# Designing a minibinder against an antibiotic biosynthesis monooxygenase

The target is an antibiotic biosynthesis monooxygenase from an Alphaproteobacteria bacterium.

Target sequence: MPKIIEKGTPMSQVMIVVEFETKPEHRSQFIDLMREHAERSRRDDGCLQFDLMLPKDDDKHVFLVEKWRDQEALEAHAKGPMPGNTYKDWIVGRKVARGAPAD

Starting minibinder sequence: SIIAALEAELAKYKREKAKTTREYKRKDRMYKKLARKIKRAGGGAPKADRERLEQLDKDLGTLNWYIWGLQDTIDYTKSEIAEERAELARQ

The predicted pose of the binder on its target:
């Protein structure tokens, strides 16, 4: 069977964890922006989860924890309105882990 | 074949990323040019110029996020191809 799974099933779902490393002087600005981004993103069609996660003993990183119904929902989200480009000056780097639900 | 289909998808995402990156660079040049014009005006820049700069900033943000998503999808598709090839080798 192809690994491309029917839309809307748990096996077609996309799970993403994004890790941003923030510049110290811009951390609060970036968090505020990501809070707004998460609130808006949760309303996108096919968004099942979009959480801003702040590590307790780490003042360098900000995480987004995402789940999408399928790849098409994720692509539609990615083409939609996004934060302004200034956020690139507020971060040092971005890492991502992507997969499907194991269960 | 599954691998052939995944490779076709990979090529599609790479083309879209290349296209989107060209648009980002075009708009980034426009942004920088307008930003310099506004800076030279020293607070006397027309409101329309400042509003246009803000819109370019929003457009660049959207393009950058799409480029990030395309790269993430490219990376994931490559890992899917590698897994399929490894599975075939075990059979």
């Amino acid at each position: 069977m192809p690994k491309i799974i029917e839309k809307g099933t748990p096996m077609s779902q996309v799970m993403i964890v994004v890790e941003f490393e923030t510049k110290p002087e811009h951390r609060s600005q970036f968090i505020d922006l990501m809070r707004e981004h998460a609130e808006r993103s949760r309303r996108d069609d096919g968004c099942l989860q979009f959480d801003l996660m702040l590590p307790k003993d780490d003042d360098k990183h900000v995480f987004l924890v995402e789940k999408w119904r399928d790849q098409e929902a994720l692509e539609a989200h990615a083409k939609g309105p996004m934060p302004g480009n200034t956020y690139k000056d507020w971060i040092v780097g971005r890492k991502v882990a992507r997969g499907a639900p194991a269960d | 074949s599954i691998i052939a289909a995944l490779e076709a998808e990979l090529a599609k995402y790479k083309r879209e990323k290349a296209k989107t990156t060209r648009e980002y660079k075009r708009k980034d040049r426009m942004y920088k040019k307008l930003a310099r014009k506004i800076k030279r005006a020293g607070g006397g820049a027309p409101k329309a110029d400042r509003e246009r700069l803000e819109q370019l900033d929003k457009d660049l943000g959207t393009l950058n996020w799409y480029i990030w998503g395309l790269q993430d999808t490219i990376d994931y598709t490559k890992s899917e191809i590698a897994e399929e090839r490894a599975e075939l080798a075990r059979q």

All structures and changes in binding described here are computed predictions that have not been checked by measurement.

## Along the second helix and at the amino terminus

The first mutant is Asp57Tyr, with the starting design as the baseline. The binder's Asp57, in its second helix, packs on the target's Gly84 and Asn85 and hydrogen-bonds to the backbone of Asn85 and Thr86. As a result of the mutation, predicted affinity decreases. Tyrosine still touches Asn85 and Thr86, but the backbone-to-backbone bond with Asn85 is lost, as is the hold of binder Tyr24 on that residue. A compact carboxylate probably fits this loop backbone better than a ring does.

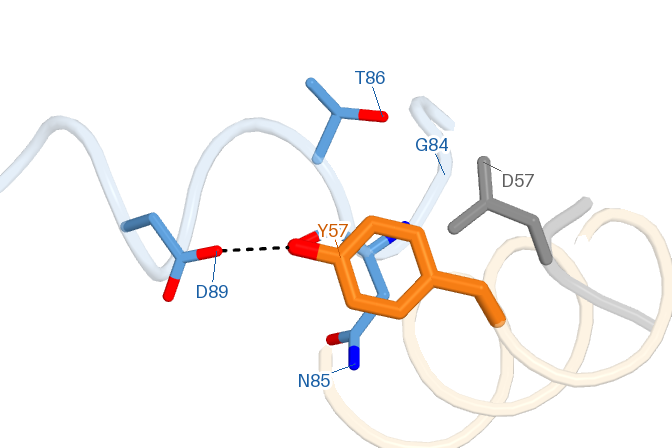
Asp57Tyr beside target Gly84, Asn85 and Thr86, with the old side chain in gray, the new one in orange and target residues in blue. The close-ups each come from a single predicted structure, whose polar contacts are dashed; the text counts only contacts that most of the models share.

Asp72Glu lengthens a binder side chain that forms a salt bridge with target Arg94 and packs on Val96, both in a strand. Predicted affinity worsens sharply. Glutamate keeps these contacts, but others disappear, including the bond from binder Gly61 to target Tyr87. The extra methylene may preserve the salt bridge only by displacing the helix.

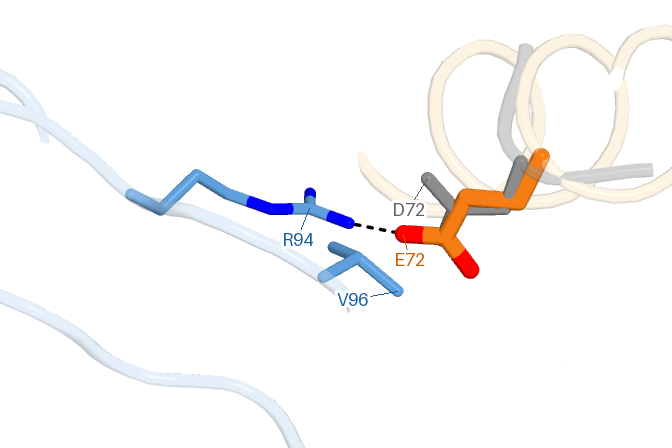
Asp72Glu with target Arg94 and Val96.

Ser1Gly alters the binder's first residue, which has no lasting contact with the target. Predicted affinity stands about level with the baseline. Glycine makes no steady contact either, so there is presumably little to gain or lose.

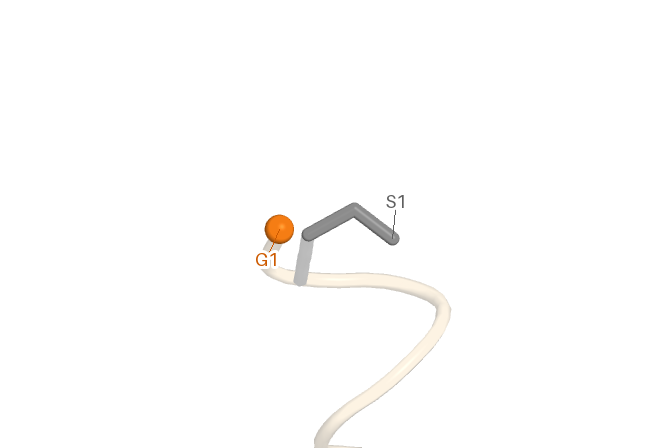
Ser1Gly, with no target residue near enough to draw.

Thr73Asp replaces a binder residue that hydrogen-bonds to target Gln71 and Arg98. For this mutant, the computed strength of binding grows, and it becomes the baseline. Aspartate keeps the bond to Gln71 and forms a salt bridge with Arg98, which apparently outweighs the like charge of target Glu75 nearby. Elsewhere, binder Thr62 gains packing on target Pro81, and the backbone of binder Trp65 gains a bond to target Tyr87.

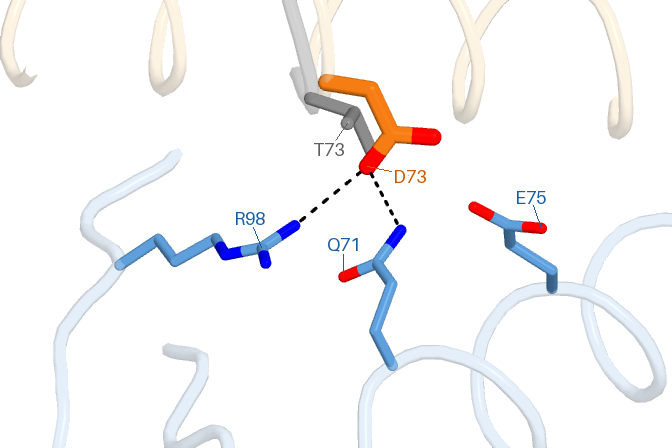
Thr73Asp among target Gln71, Glu75 and Arg98.

Asp72Glu now returns beside the new Asp73, with binder Asp72 still touching target Arg94 and Val96. The predicted verdict is strongly destabilizing for binding. This time glutamate loses the salt bridge, while binder Gly61 and Thr62 lose their hydrogen bonds to the target. The two backgrounds together suggest that length matters here as well as charge.

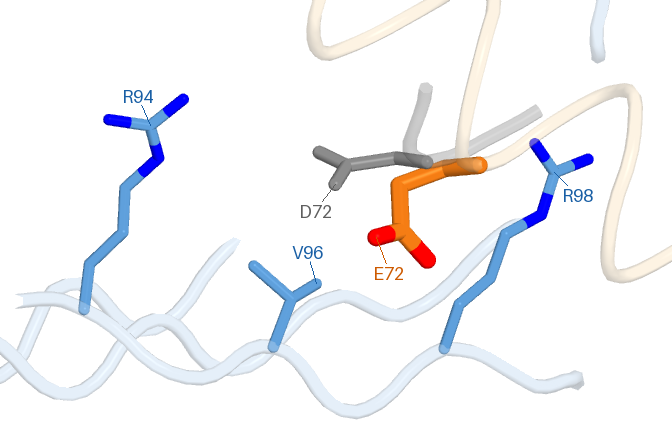
Asp72Glu near target Arg94, Val96 and Arg98.

Tyr76Glu removes a binder ring that packs on target Arg98. Modelled binding is severely impaired. Glutamate makes no steady contact, although it might seem a natural partner for arginine. The ring probably provides a broad packing surface that a flexible acid cannot.

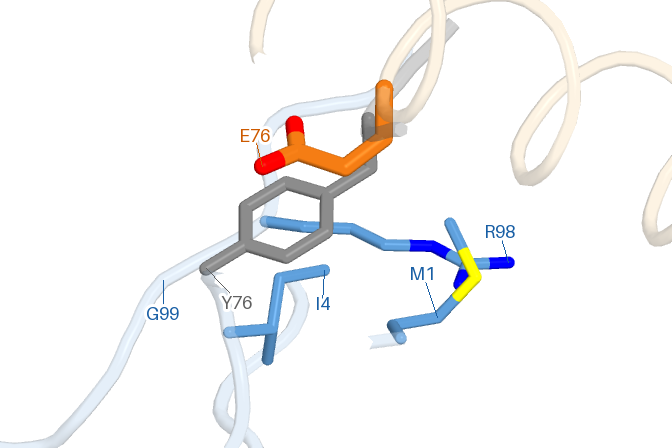
Tyr76Glu near target Arg98 and Gly99.

## Facing the target's loop around Met82

Leu60Val shortens a binder side chain that packs on target Asn85. As a result, predicted affinity decreases steeply. Valine still reaches Asn85, but binder Tyr24 loses its bond to that residue, and the contacts gained by Thr62 and Trp65 in the Asp73 baseline disappear. Valine branches at the beta carbon, next to the backbone, which tends to suit helices poorly.

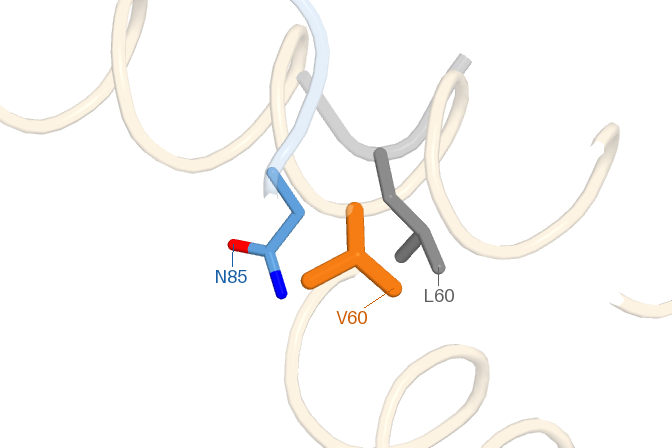
Leu60Val beside target Asn85.

Leu60Ser puts a small polar group in place of the same leucine against target Asn85. Predicted affinity worsens, though less than with valine. Serine also touches Asn85, and the same Thr62 and Trp65 contacts are lost. Reduced bulk may hurt both mutants, with branching an added cost for valine.

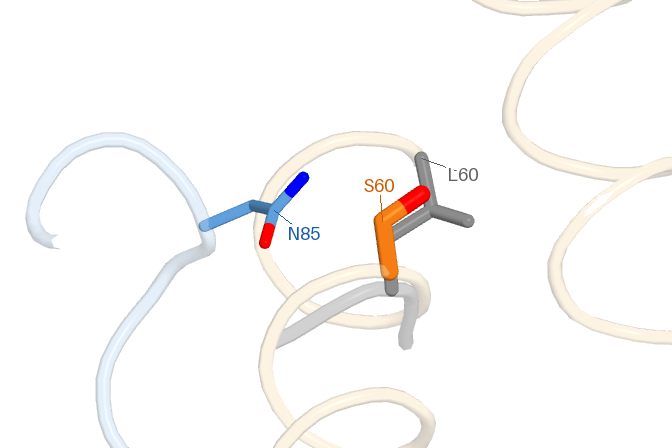
Leu60Ser beside target Asn85.

Thr62Leu changes a binder residue that packs on target Pro81 and hydrogen-bonds to the backbone of Met82. Computed affinity stands roughly level with the baseline, which is retained. Leucine gives up both contacts and packs on target Gly80, while binder Trp68 gains contact with target Lys88. The new packing may offset the missing bond.

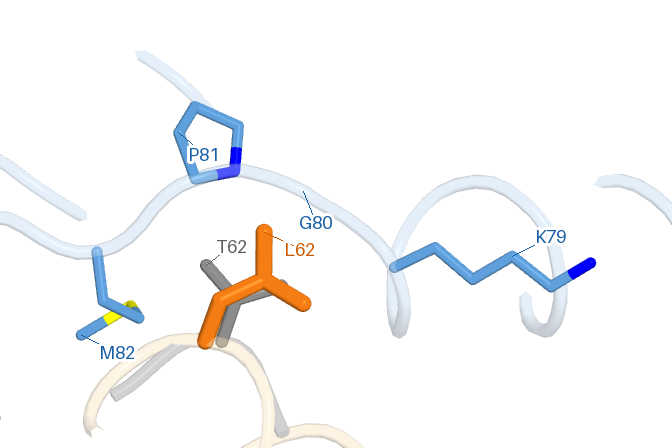
Thr62Leu beside target Gly80, Pro81 and Met82.

Gly61Gln adds a side chain where the binder's backbone hydrogen-bonds to target Tyr87. For this mutant, the predicted strength of binding shrinks drastically. No reliable bound arrangement emerges, so its contacts cannot be read. One possibility is that the helix lies too close to the target to admit glutamine.

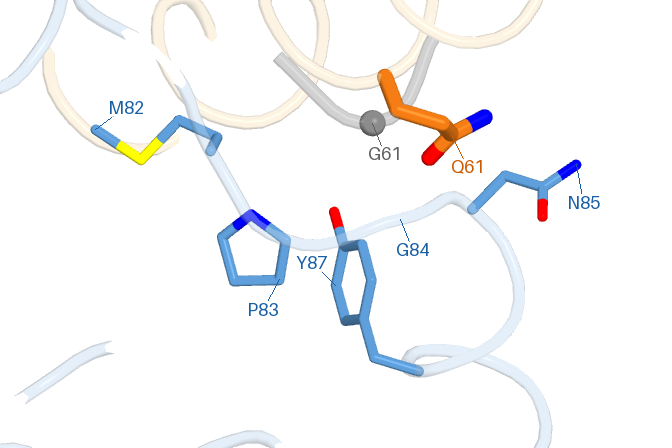
Gly61Gln with target Met82, Pro83, Gly84, Asn85 and Tyr87.

Thr62Val keeps the shape of the binder threonine that touches target Pro81 and Met82, but swaps its hydroxyl for a methyl group. The predicted verdict is heavily destabilizing for binding. Valine only grazes target Gly80, Met82 and Pro83. It seems to lose the hydrogen bond without having leucine's reach to compensate.

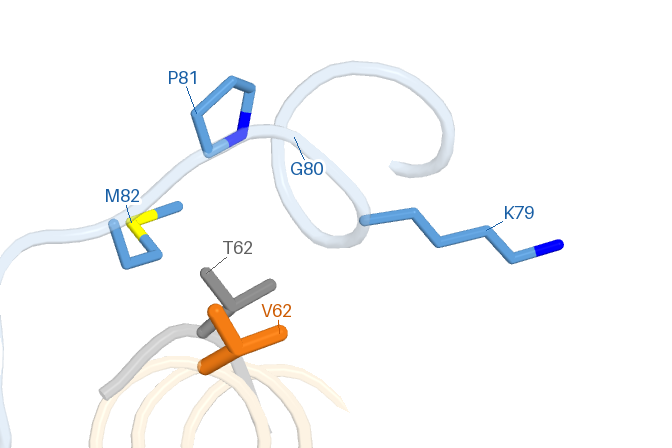
Thr62Val beside target Gly80, Pro81 and Met82.

Gly61Pro returns to the binder glycine whose backbone bonds to target Tyr87. Modelled binding is greatly impaired. Proline packs on target Pro83, Gly84 and Asn85, but the Tyr87 bond is gone, and binder Asp57 loses its backbone-to-backbone bond with Asn85. Proline distorts helices and, like glutamine, probably crowds this close approach.

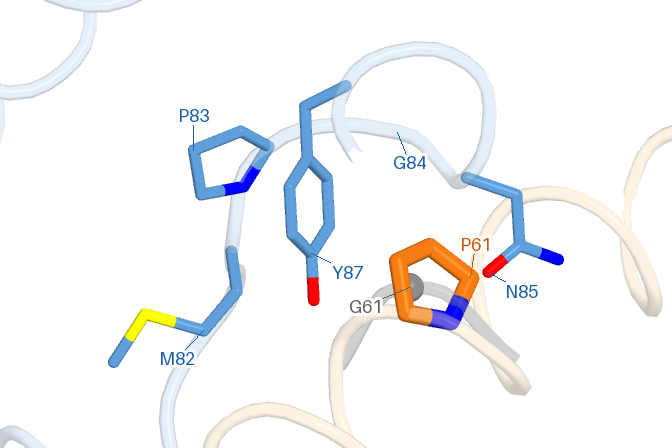
Gly61Pro with target Pro83, Gly84, Asn85 and Tyr87.

Thr62Ser removes only a methyl group from the binder residue contacting target Pro81 and Met82. As a result, predicted affinity increases, and this mutant becomes the baseline. Serine gives up Pro81 but keeps the bond to the Met82 backbone. Binder Trp68 gains packing on target Lys88, while binder Tyr24 loses its bond to that lysine. The series suggests that the hydroxyl helps and beta branching hinders, with leucine lacking both, valine having only the branch and serine only the hydroxyl.

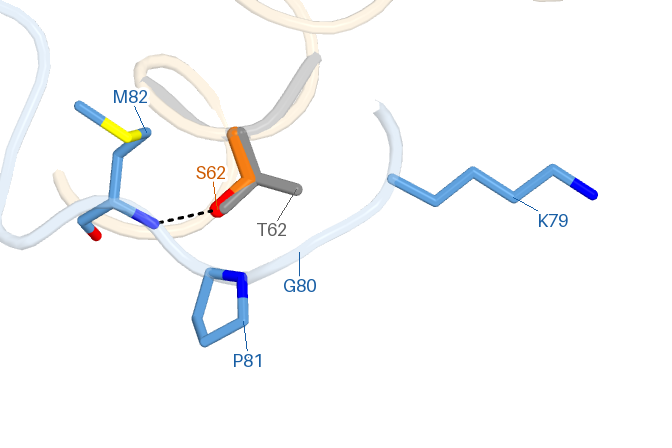
Thr62Ser beside target Gly80, Pro81 and Met82.

## The far half of the second helix

Asp72Tyr puts a ring in place of the binder acid that meets target Arg94 and Val96. Predicted affinity worsens markedly. Tyrosine packs on target Val96, Ala97 and Arg98 and bonds to the Arg98 backbone, but the salt bridge is lost. The binder shifts, and its Tyr13 lets go of target Gln71 and Glu75. As with glutamate, a larger residue appears to disturb how the binder sits.

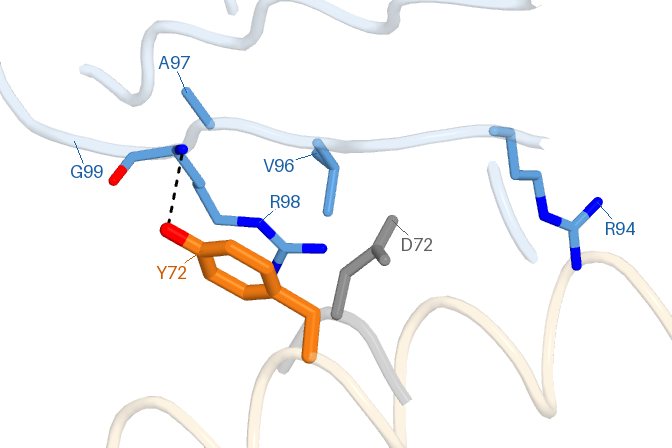
Asp72Tyr along target Arg94, Val96, Ala97 and Arg98.

Glu80Gln neutralizes a binder residue with no persistent target contact. Predicted affinity stands about level with the baseline, which is kept. Glutamine also stays unengaged, so this charge seems to matter little.

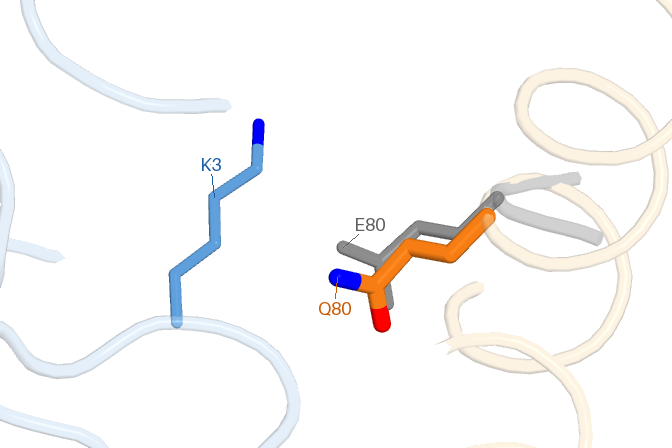
Glu80Gln near target Lys3.

Trp65Tyr alters a binder ring that packs among target Phe20, Met34, His37, Ala78, Met82 and Tyr87. For this mutant, the computed strength of binding grows, making it the new baseline. Tyrosine gives up packing on Phe20, Met34 and Tyr87, but keeps the backbone bond to Tyr87 and hydrogen-bonds to target His37 and His77. It also packs on both histidines, Ala78 and Met82. This largely hydrophobic pocket evidently has polar partners that a hydroxyl-tipped ring can satisfy.

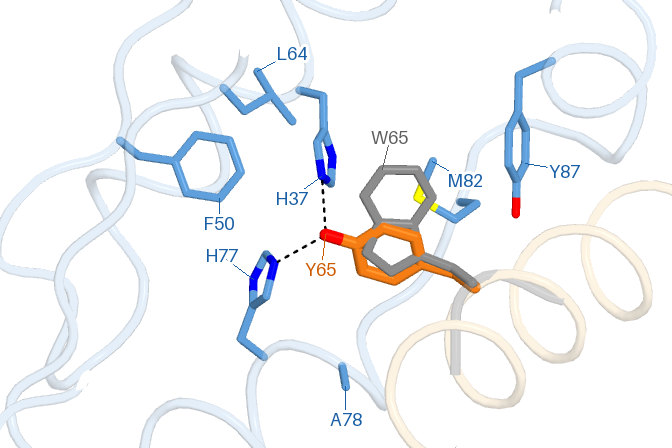
Trp65Tyr among target His37, His77, Ala78, Met82 and Tyr87.

## Around the target's Gly84 and Asn85

Leu60Met revisits the binder leucine resting on target Asn85. The predicted verdict is neutral for binding, and the baseline stays. Methionine keeps the contact, and binder Tyr24 regains packing on Asn85. Set beside valine and serine, this suggests that the position needs a fairly long nonpolar side chain.

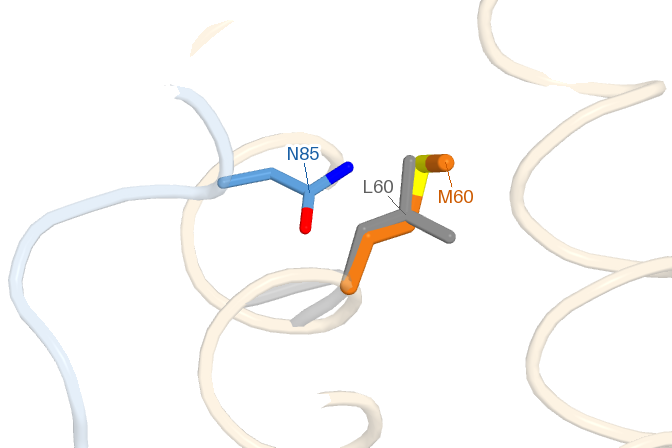
Leu60Met beside target Asn85.

Tyr24Val removes a ring in the binder's first helix that hydrogen-bonds to target Asn85. Modelled binding is essentially preserved, and the mutation is not carried forward. Valine makes no steady contact, and binder Asn64 switches its hydrogen bond from target Tyr87 to Asn85, perhaps compensating. The Tyr24 bond looks dispensable, so its loss in earlier mutants is unlikely to explain their results alone.

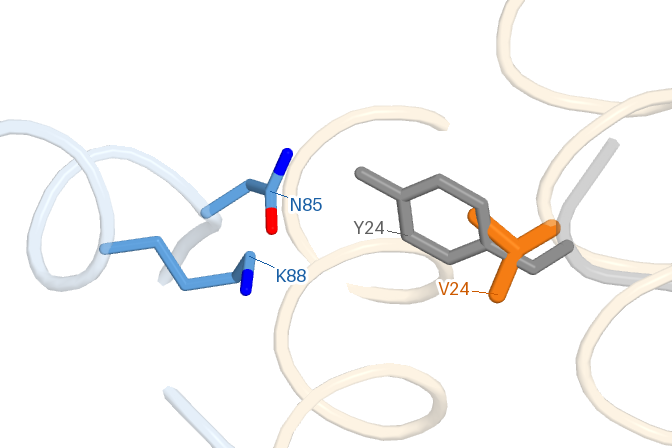
Tyr24Val near target Asn85 and Lys88.

Lys58Tyr replaces a binder side chain that only brushes target Met82, Pro83 and Gly84. Predicted affinity holds, and the baseline is unchanged. Tyrosine packs on Pro83, but this peripheral contact apparently adds little.

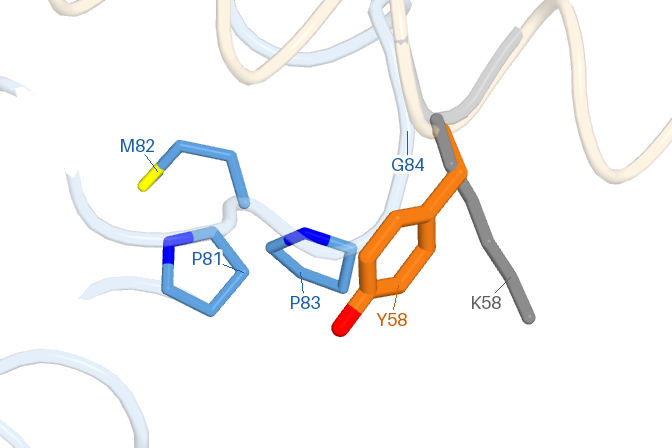
Lys58Tyr beside target Met82, Pro83 and Gly84.

## What the target asks of a binder

The best design combines Thr73Asp, Thr62Ser and Trp65Tyr. It is predicted to bind far better than the starting design, and its interface is modelled with confidence.

Final minibinder sequence: SIIAALEAELAKYKREKAKTTREYKRKDRMYKKLARKIKRAGGGAPKADRERLEQLDKDLGSLNYYIWGLQDDIDYTKSEIAEERAELARQ

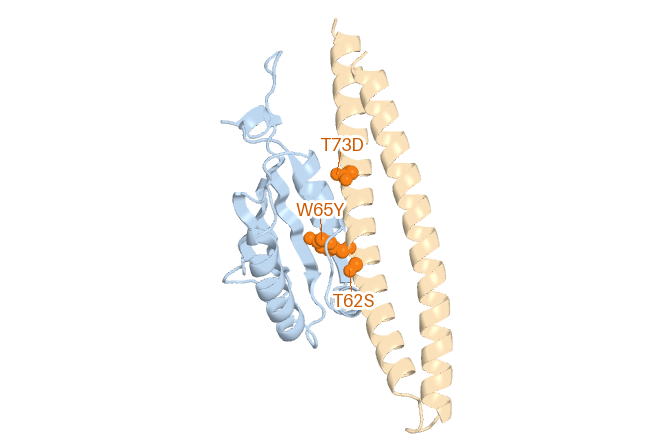
The final complex, with the target in pale blue, the binder in pale orange and the side chains that differ from the start as orange spheres.

The binder's second helix carries most of the interface. Along the target's loop, the predictions favor aspartate at binder position 57, leucine or methionine at 60, glycine at 61 and serine at 62. In the pocket, they favor tyrosine at 65, reaching target His37 and His77. Toward the target's strand, they favor aspartates at 72 and 73, paired with Arg94 and Arg98, and a ring at 76 lying on Arg98. Binder Tyr13, Asn64, Tyr66 and Trp68 also contact the target but remain untested, while positions 1, 24, 58 and 80 tolerate the changes tried.

The predictions disfavor a bulky ring at 57, short side chains at 60, glutamine or proline at 61, valine at 62, anything tried that is larger than aspartate at 72, and an acid in place of the ring at 76. Overall, they favor side chains that meet the target's polar groups at the proper length while letting the helix lie close.